The binder covers a mixed surface on an SRPBCC domain-containing protein from Pontibacter. Aromatic residues on the target's strands and a methionine and tyrosine on a helix offer nonpolar contact, while its loops present glutamates and hydrogen-bonding groups. The 76-residue minibinder meets this surface mainly through its first two helices.

Target sequence: MQQKLIVTDQIKITAPAEKVWEVLTNPFYMRQWEEMPENFGDAHLQPGSIIEWEGFSRLTVTDFEPGKKLVLDVYLPTVELAPAAYDVSYLFELDEKDGSTQLNLTIGDFAPLPNAQGYYDMSVTFAANVTQKIKSLAEAIV

Starting binder: SFGSREYTWYVPGVHMVYDAIEKLKTAGGEEREKLLAELRSAVANAKLFLKMYPKSQYVEEVKEALAEGERVLAEN

Folding the sequences together gives this model.
Amino acid sequence: MQQKLIVTDQIKITAPAEKVWEVLTNPFYMRQWEEMPENFGDAHLQPGSIIEWEGFSRLTVTDFEPGKKLVLDVYLPTVELAPAAYDVSYLFELDEKDGSTQLNLTIGDFAPLPNAQGYYDMSVTFAANVTQKIKSLAEAIV
Amino acid sequence: SFGSREYTWYVPGVHMVYDAIEKLKTAGGEEREKLLAELRSAVANAKLFLKMYPKSQYVEEVKEALAEGERVLAEN
């Protein structure tokens, strides 16, 4: 049985979920916590939205609950596996309480991938940095 | 900062090339074929890094890793 490789990170954001959701889905904010492809437009993410870094990866919005849940499925074109051989996603979950929002970020499962530990280690650092940046941006929206 | 895609792809891309090469020194059979596939993936990532970030401070290190990865692939 292959052991799972899943990154989890969480952060409390002193802002309502609506603000956090805007930071997660509006390309104006997304460009500030994620390096967006140059050809990505200005439209908010919607179900089925695609973010593609030429040759590196393609993210597809596969679950979308405004203010609550965003899932982006990952395709890695340099990995010599059929896409069905792995199920890697970014899962953002928001839980608002008393005007503040808990953001949970879950990334994985990397276990089926070649260099799985490398993807996992890289994603640990990514999650920590991105959640801090998302927090700062959301709290700055007054 | 650590959140940028440039840093994210530079560090594990270079590490993944050298890690695969080191493991190939003692691998045979199916493990060797798996490691060669891993090396091809890491080499592809290094090539894409150079295309996407041609002015990066990391370009020389990535070029060195790429050259070594390609040399090993050509010999196997």

Every structure and effect described here is computed by a predictive model, not measured. Edits are always to the binder, and the starting design is the current lead until a mutant outranks it.

## Mutant 1: positions 2 and 38

In p.Phe2Ile/p.Glu38Lys, the binder gives up a loop phenylalanine that touches target Thr125 and Asn129, and a helix 2 glutamate lying against target Pro114 and Asn115. Adding these edits should make predicted binding weaker. No reliable pose emerges, so contacts cannot show which edit is responsible.

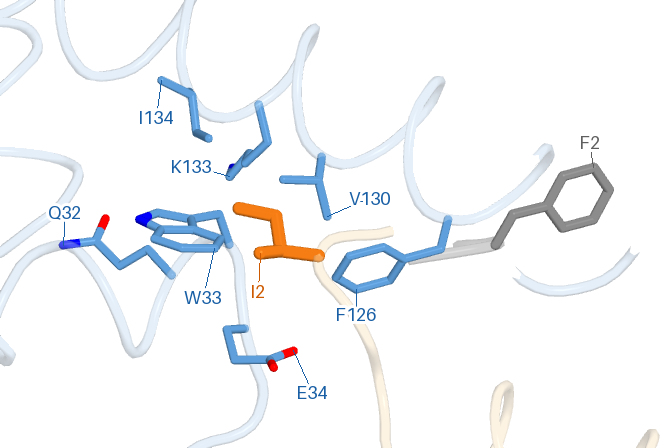
The p.Phe2Ile edit is laid onto the earlier pose near target Trp33, Glu34 and Phe126, with the old side chain gray, the new one orange and target residues blue. In every panel, a dashed line is a polar contact in that particular model; the description keeps to bonds found in a majority of the models.

## Mutant 2: positions 8 and 48

The pair p.Thr8Lys/p.Leu48Glu alters a helix 1 contact with target Met122 and a helix 2 contact with target Gly55 and Phe56. Judged against the current lead, it confers greatly diminished predicted binding. The binder's placement is uncertain, but putting charges against nonpolar surface is a plausible cost.

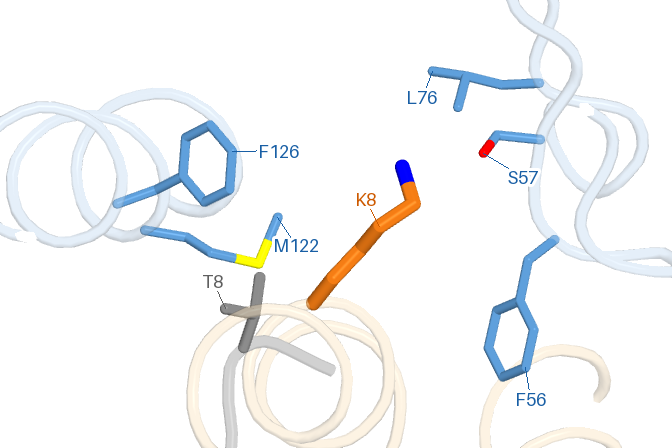
The p.Thr8Lys edit is overlaid on the earlier pose, with target Phe56, Met122 and Phe126.

## Mutant 3: positions 5 and 37

Binder Arg5 forms a salt bridge with target Glu34 and rests against Glu35 and Trp53, while binder Ala37 only grazes target Glu80. Against this target, p.Arg5Gln/p.Ala37Glu is expected to make for a worse binder. The modelled complex is too uncertain to read, though both edits may make the binder's charge less suited to these acidic loops.

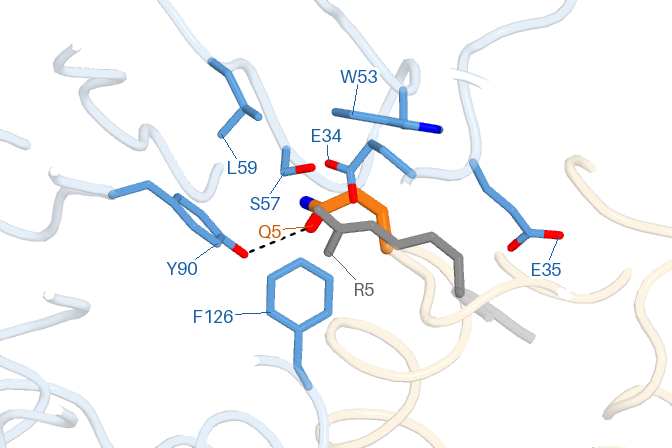
The p.Arg5Gln edit appears with target Glu34, Glu35 and Trp53.

## Mutant 4: positions 48 and 52

On helix 2, p.Leu48Val/p.Met52His shortens the leucine covering target Gly55 and Phe56 and replaces a methionine with no consistent partner. In this mutant, predicted recognition of the target is improved, and it becomes the current lead.

Val48 keeps the leucine's contacts, while His52 hydrogen-bonds to the backbone of target Glu54 and touches Phe56. That new bond may explain the gain, although the edits are not tested apart.

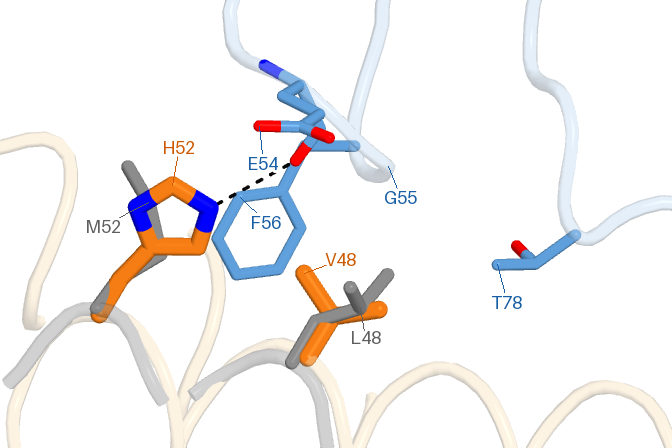
The p.Leu48Val/p.Met52His edits are shown with target Glu54, Gly55 and Phe56.

## Mutant 5: positions 2 and 19

Neither residue changed by p.Phe2Ser/p.Asp19Tyr holds a steady contact with the target in the current lead. Modelling suggests that the binder loses affinity with these edits. The replacements find no partners either, and binder Arg5 gains a contact with target Phe126, so the interface does not explain the loss.

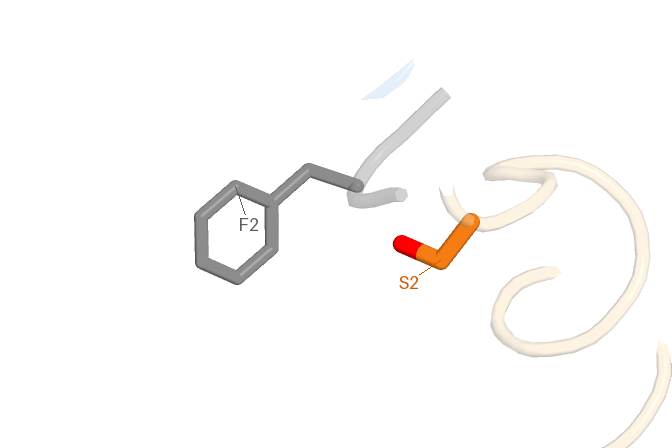
The p.Phe2Ser site is shown with the old binder laid onto the new pose and no target residue near enough to draw.

## Mutant 6: positions 9 and 48

Binder Trp9 leans on target Trp53 and Phe56, and binder Val48 on Gly55 and Phe56. Adding p.Trp9His/p.Val48Phe is predicted to make binding much weaker. There is no dependable pose. Histidine may supply too little nonpolar surface, or phenylalanine may crowd the target strand.

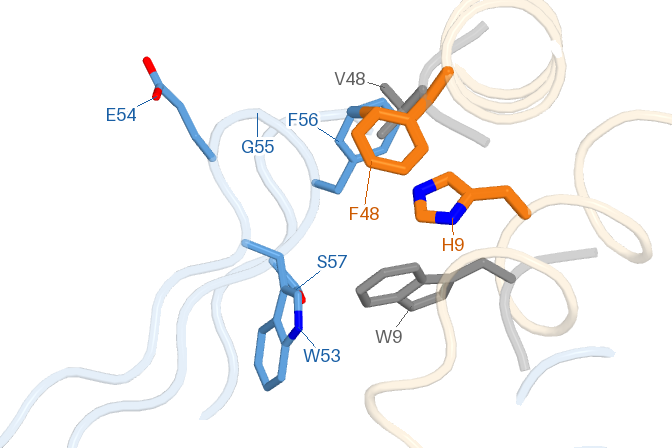
The p.Trp9His/p.Val48Phe edits appear beside target Trp53, Gly55 and Phe56.

## Mutant 7: positions 5 and 19

With p.Arg5Glu/p.Asp19Ser, the residue paired with target Glu34 reverses its charge, and an aspartate with no steady contact becomes serine. Compared with the current lead, this confers diminished binding in the model. The pose shifts, and Glu5 sits close to target Glu35. Repulsion and loss of the arginine are likely causes, the latter consistent with the glutamine mutant.

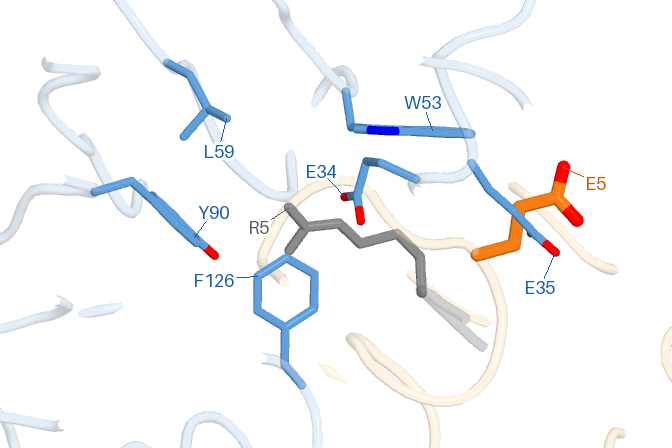
The p.Arg5Glu edit is drawn with target Glu34, Glu35 and Trp53.

## Mutant 8: positions 6 and 53

Binder Glu6 just brushes target Glu35, while Tyr53, in a binder loop, hydrogen-bonds to that glutamate and touches target Phe56. The pair p.Glu6Asp/p.Tyr53Lys makes for an essentially unchanged binder in the prediction and is not kept.

In a shifted pose, Lys53 forms a salt bridge with target Glu35, but Asp6 brings a like charge near it. Binder Arg5 also leaves target Trp53, and binder His52 leaves Phe56. These effects may cancel.

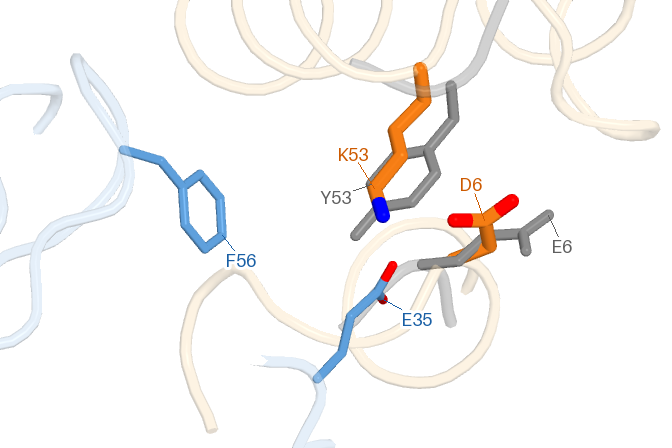
The p.Glu6Asp/p.Tyr53Lys edits are shown with target Glu35 and Phe56.

## Mutant 9: positions 19 and 45

The edits p.Asp19Ser/p.Asn45Ser replace the unengaged aspartate and a helix 2 asparagine that both hydrogen-bonds to and nestles against target Thr78. Predicted recognition is poorer than in the current lead. Ser45 keeps the bond but loses the packing, perhaps because it is shorter. However, every mutant lacking Asp19 has also fared worse, so that edit may contribute.

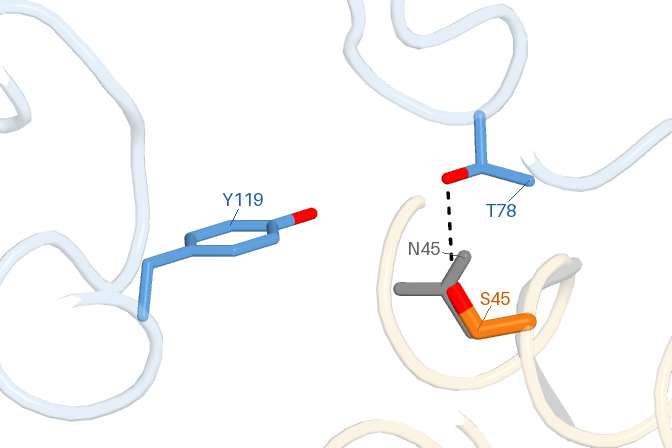
The p.Asn45Ser edit appears with target Thr78 and Tyr119.

## Mutant 10: positions 9 and 12

On helix 1, p.Trp9Tyr/p.Pro12Met changes the ring touching target Trp53 and Phe56 and the proline touching target Met122. Modelling suggests that the binder gains affinity, and both edits are carried forward.

Tyr9 retains only Phe56, whereas Met12 reaches target Tyr119 as well as Met122. A flexible nonpolar chain probably fills this patch better, and removing proline may steady the helix, but neither edit can be credited alone.

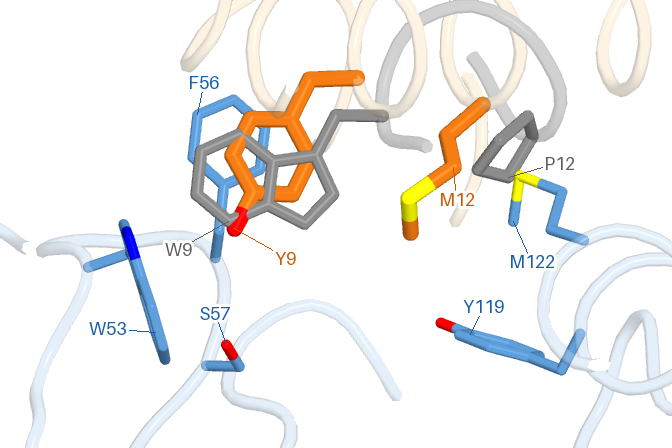
The p.Trp9Tyr/p.Pro12Met edits are drawn with target Trp53, Phe56, Tyr119 and Met122.

## Mutant 11: positions 9 and 48

Binder Tyr9 and Val48 both rest on target Phe56, with the valine also covering Gly55. Adding p.Tyr9Leu/p.Val48Arg should, by the model, make binding far weaker. The binder cannot be placed with confidence. Arginine may suit this nonpolar spot poorly, as glutamate seemed to, though losing the ring at position 9 could also matter.

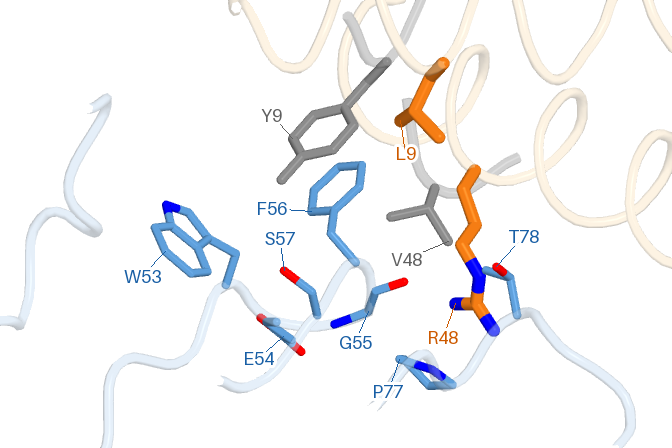
The p.Tyr9Leu/p.Val48Arg edits appear with target Trp53, Gly55, Phe56 and Thr78.

## Mutant 12: positions 3 and 6

In p.Gly3Leu/p.Glu6Leu, leucines replace residues that skim target Asn129 and Glu35, respectively. Judged against the current lead, they confer no appreciable change in predicted binding and are not retained. Both stay marginal, probably burying too little surface to help. Elsewhere, binder Tyr53 gains contact with target Phe56, and binder Lys51 loses its salt bridge to target Glu54.

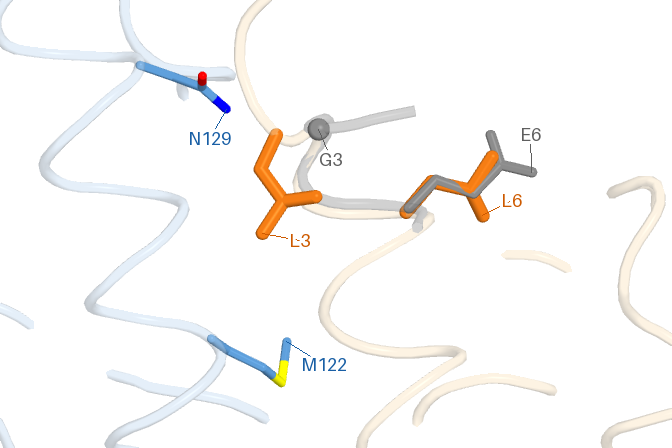
The p.Gly3Leu/p.Glu6Leu edits are shown with target Met122 and Asn129.

## Mutant 13: position 38

The single edit p.Glu38Asp shortens the acidic side chain lying against target Pro114 and Asn115. It makes for a better predicted binder, which becomes the current lead.

Asp38 keeps both contacts and adds hydrogen bonding with Asn115, involving the backbone of each residue. Binder Ser41 now touches target Pro114 and binder Tyr53 touches Phe56, although binder Lys51 loses its salt bridge to Glu54. The shorter chain seems to let helix 2 settle against the target loop.

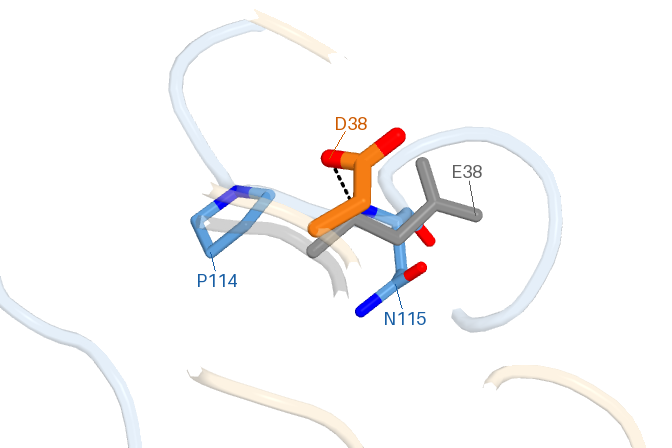
The p.Glu38Asp edit is drawn beside target Pro114 and Asn115.

## Mutant 14: position 41

Binder Ser41 hydrogen-bonds to the backbone of target Thr78 and touches Pro114. In the p.Ser41Tyr mutant, computed recognition is far poorer than in the current lead.

The tyrosine contacts target Thr78, Val79, Pro114 and Tyr119, and hydrogen-bonds to the last. Yet the bond to the Thr78 backbone disappears, as does the packing of binder Asn45 against Thr78. The extra contacts apparently cannot replace the close fit of a small polar residue.

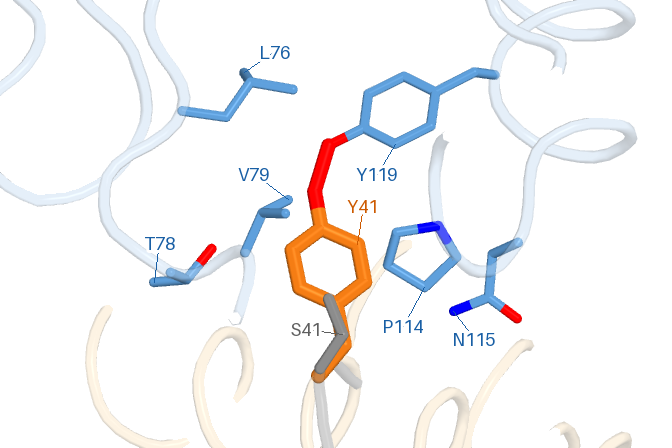
The p.Ser41Tyr edit appears among target Thr78, Val79, Pro114 and Tyr119.

## Mutant 15: positions 2 and 38

The pair p.Phe2His/p.Asp38Ile replaces a ring that now grazes target Glu35 and the aspartate bonded to target Asn115. Modelling suggests a large loss of affinity.

His2 has no steady partner, and Ile38 touches Pro114 and Asn115 without hydrogen bonding. Binder Ser41 and Tyr53 lose their recently gained contacts, while the Lys51 salt bridge returns. The missing hydrogen bonds are the likeliest cause, though the edits are not separated.

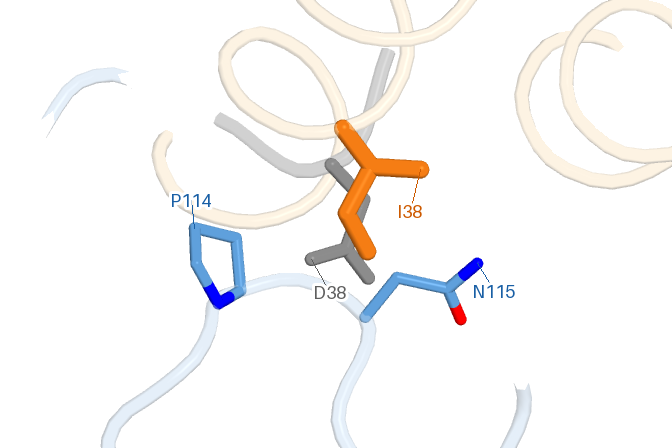
The p.Asp38Ile edit is shown with target Pro114 and Asn115.

## Mutant 16: positions 2 and 16

With p.Phe2Asp/p.Met16Trp, the same peripheral phenylalanine changes along with a helix 1 methionine touching target Asn115 and Gly118. Adding these edits is expected to make binding much tighter, and both are kept.

Trp16 extends across target Asn115, Gly118, Tyr119 and Met122, while binder Val11 loses contact with Met122. Asp2 holds no steady contact. The broad indole plausibly drives the gain by lying over the space that glycine leaves on the target helix, but it is not tested alone.

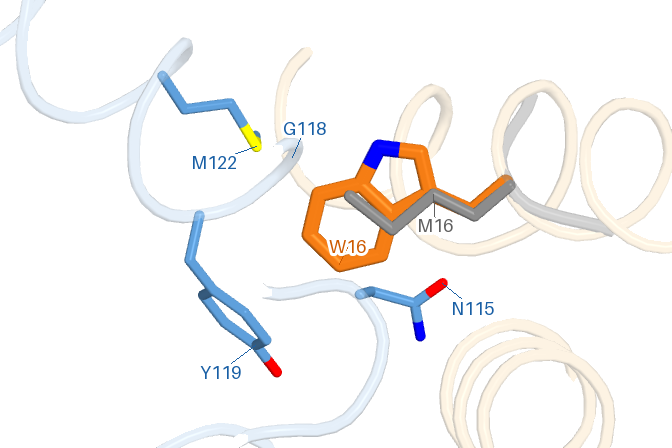
The p.Met16Trp edit is drawn with target Asn115, Gly118, Tyr119 and Met122.

## Mutant 17: positions 12 and 40

Binder Met12 lies against target Tyr119 and Met122, and binder Arg40 forms a salt bridge with target Glu80. Relative to the current lead, p.Met12Asp/p.Arg40Met confers diminished predicted binding. Asp12 reaches only Met122, and Met40 touches Glu80 with no charge to pair. Either the reduced nonpolar cover or the lost salt bridge could be responsible.

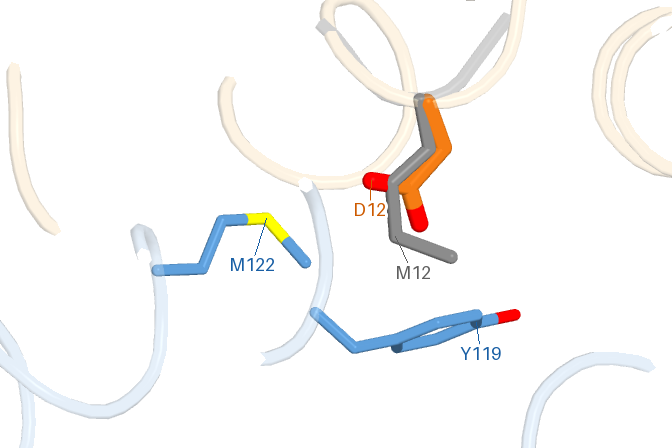
The p.Met12Asp edit appears with target Tyr119 and Met122.

## What the predictions favor

Mutant 16 is the best design overall, with a confidently modelled interface and far better predicted binding than the start. It carries p.Phe2Asp/p.Trp9Tyr/p.Pro12Met/p.Met16Trp/p.Glu38Asp/p.Leu48Val/p.Met52His.

Final binder: SDGSREYTYYVMGVHWVYDAIEKLKTAGGEEREKLLADLRSAVANAKVFLKHYPKSQYVEEVKEALAEGERVLAEN

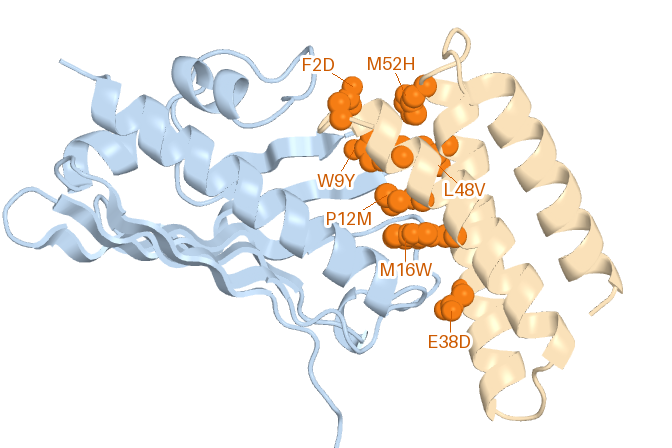
The final complex shows the target in pale blue and the binder in pale orange, with side chains that differ from the start as orange spheres.

On helix 1, the predictions favor broad nonpolar cover of target Gly118, Tyr119 and Met122, supplied by binder Trp16 and Met12 alongside Thr8. Target Phe56 is best served by an aromatic residue such as tyrosine at position 9 and a compact aliphatic one such as valine at 48, with histidine at 52 bonding to the nearby target backbone.

At the target's loops, they favor closely fitted polar groups: aspartate at 38 for target Asn115, and serine at 41 and asparagine at 45 for target Thr78. Arginines at 5 and 40 complement target Glu34 and Glu80. Only the preferences at 38 and 41 rest on single edits, so the others are less certain.

The predictions argue against charge at 8 or 48, an acid at 5 or 12, a bulky ring at 41 or 48, and isoleucine or lysine at 38. Leucines at 3 and 6 bring no evident benefit, and binder Asp19 is prudent to keep even though its contacts do not show why.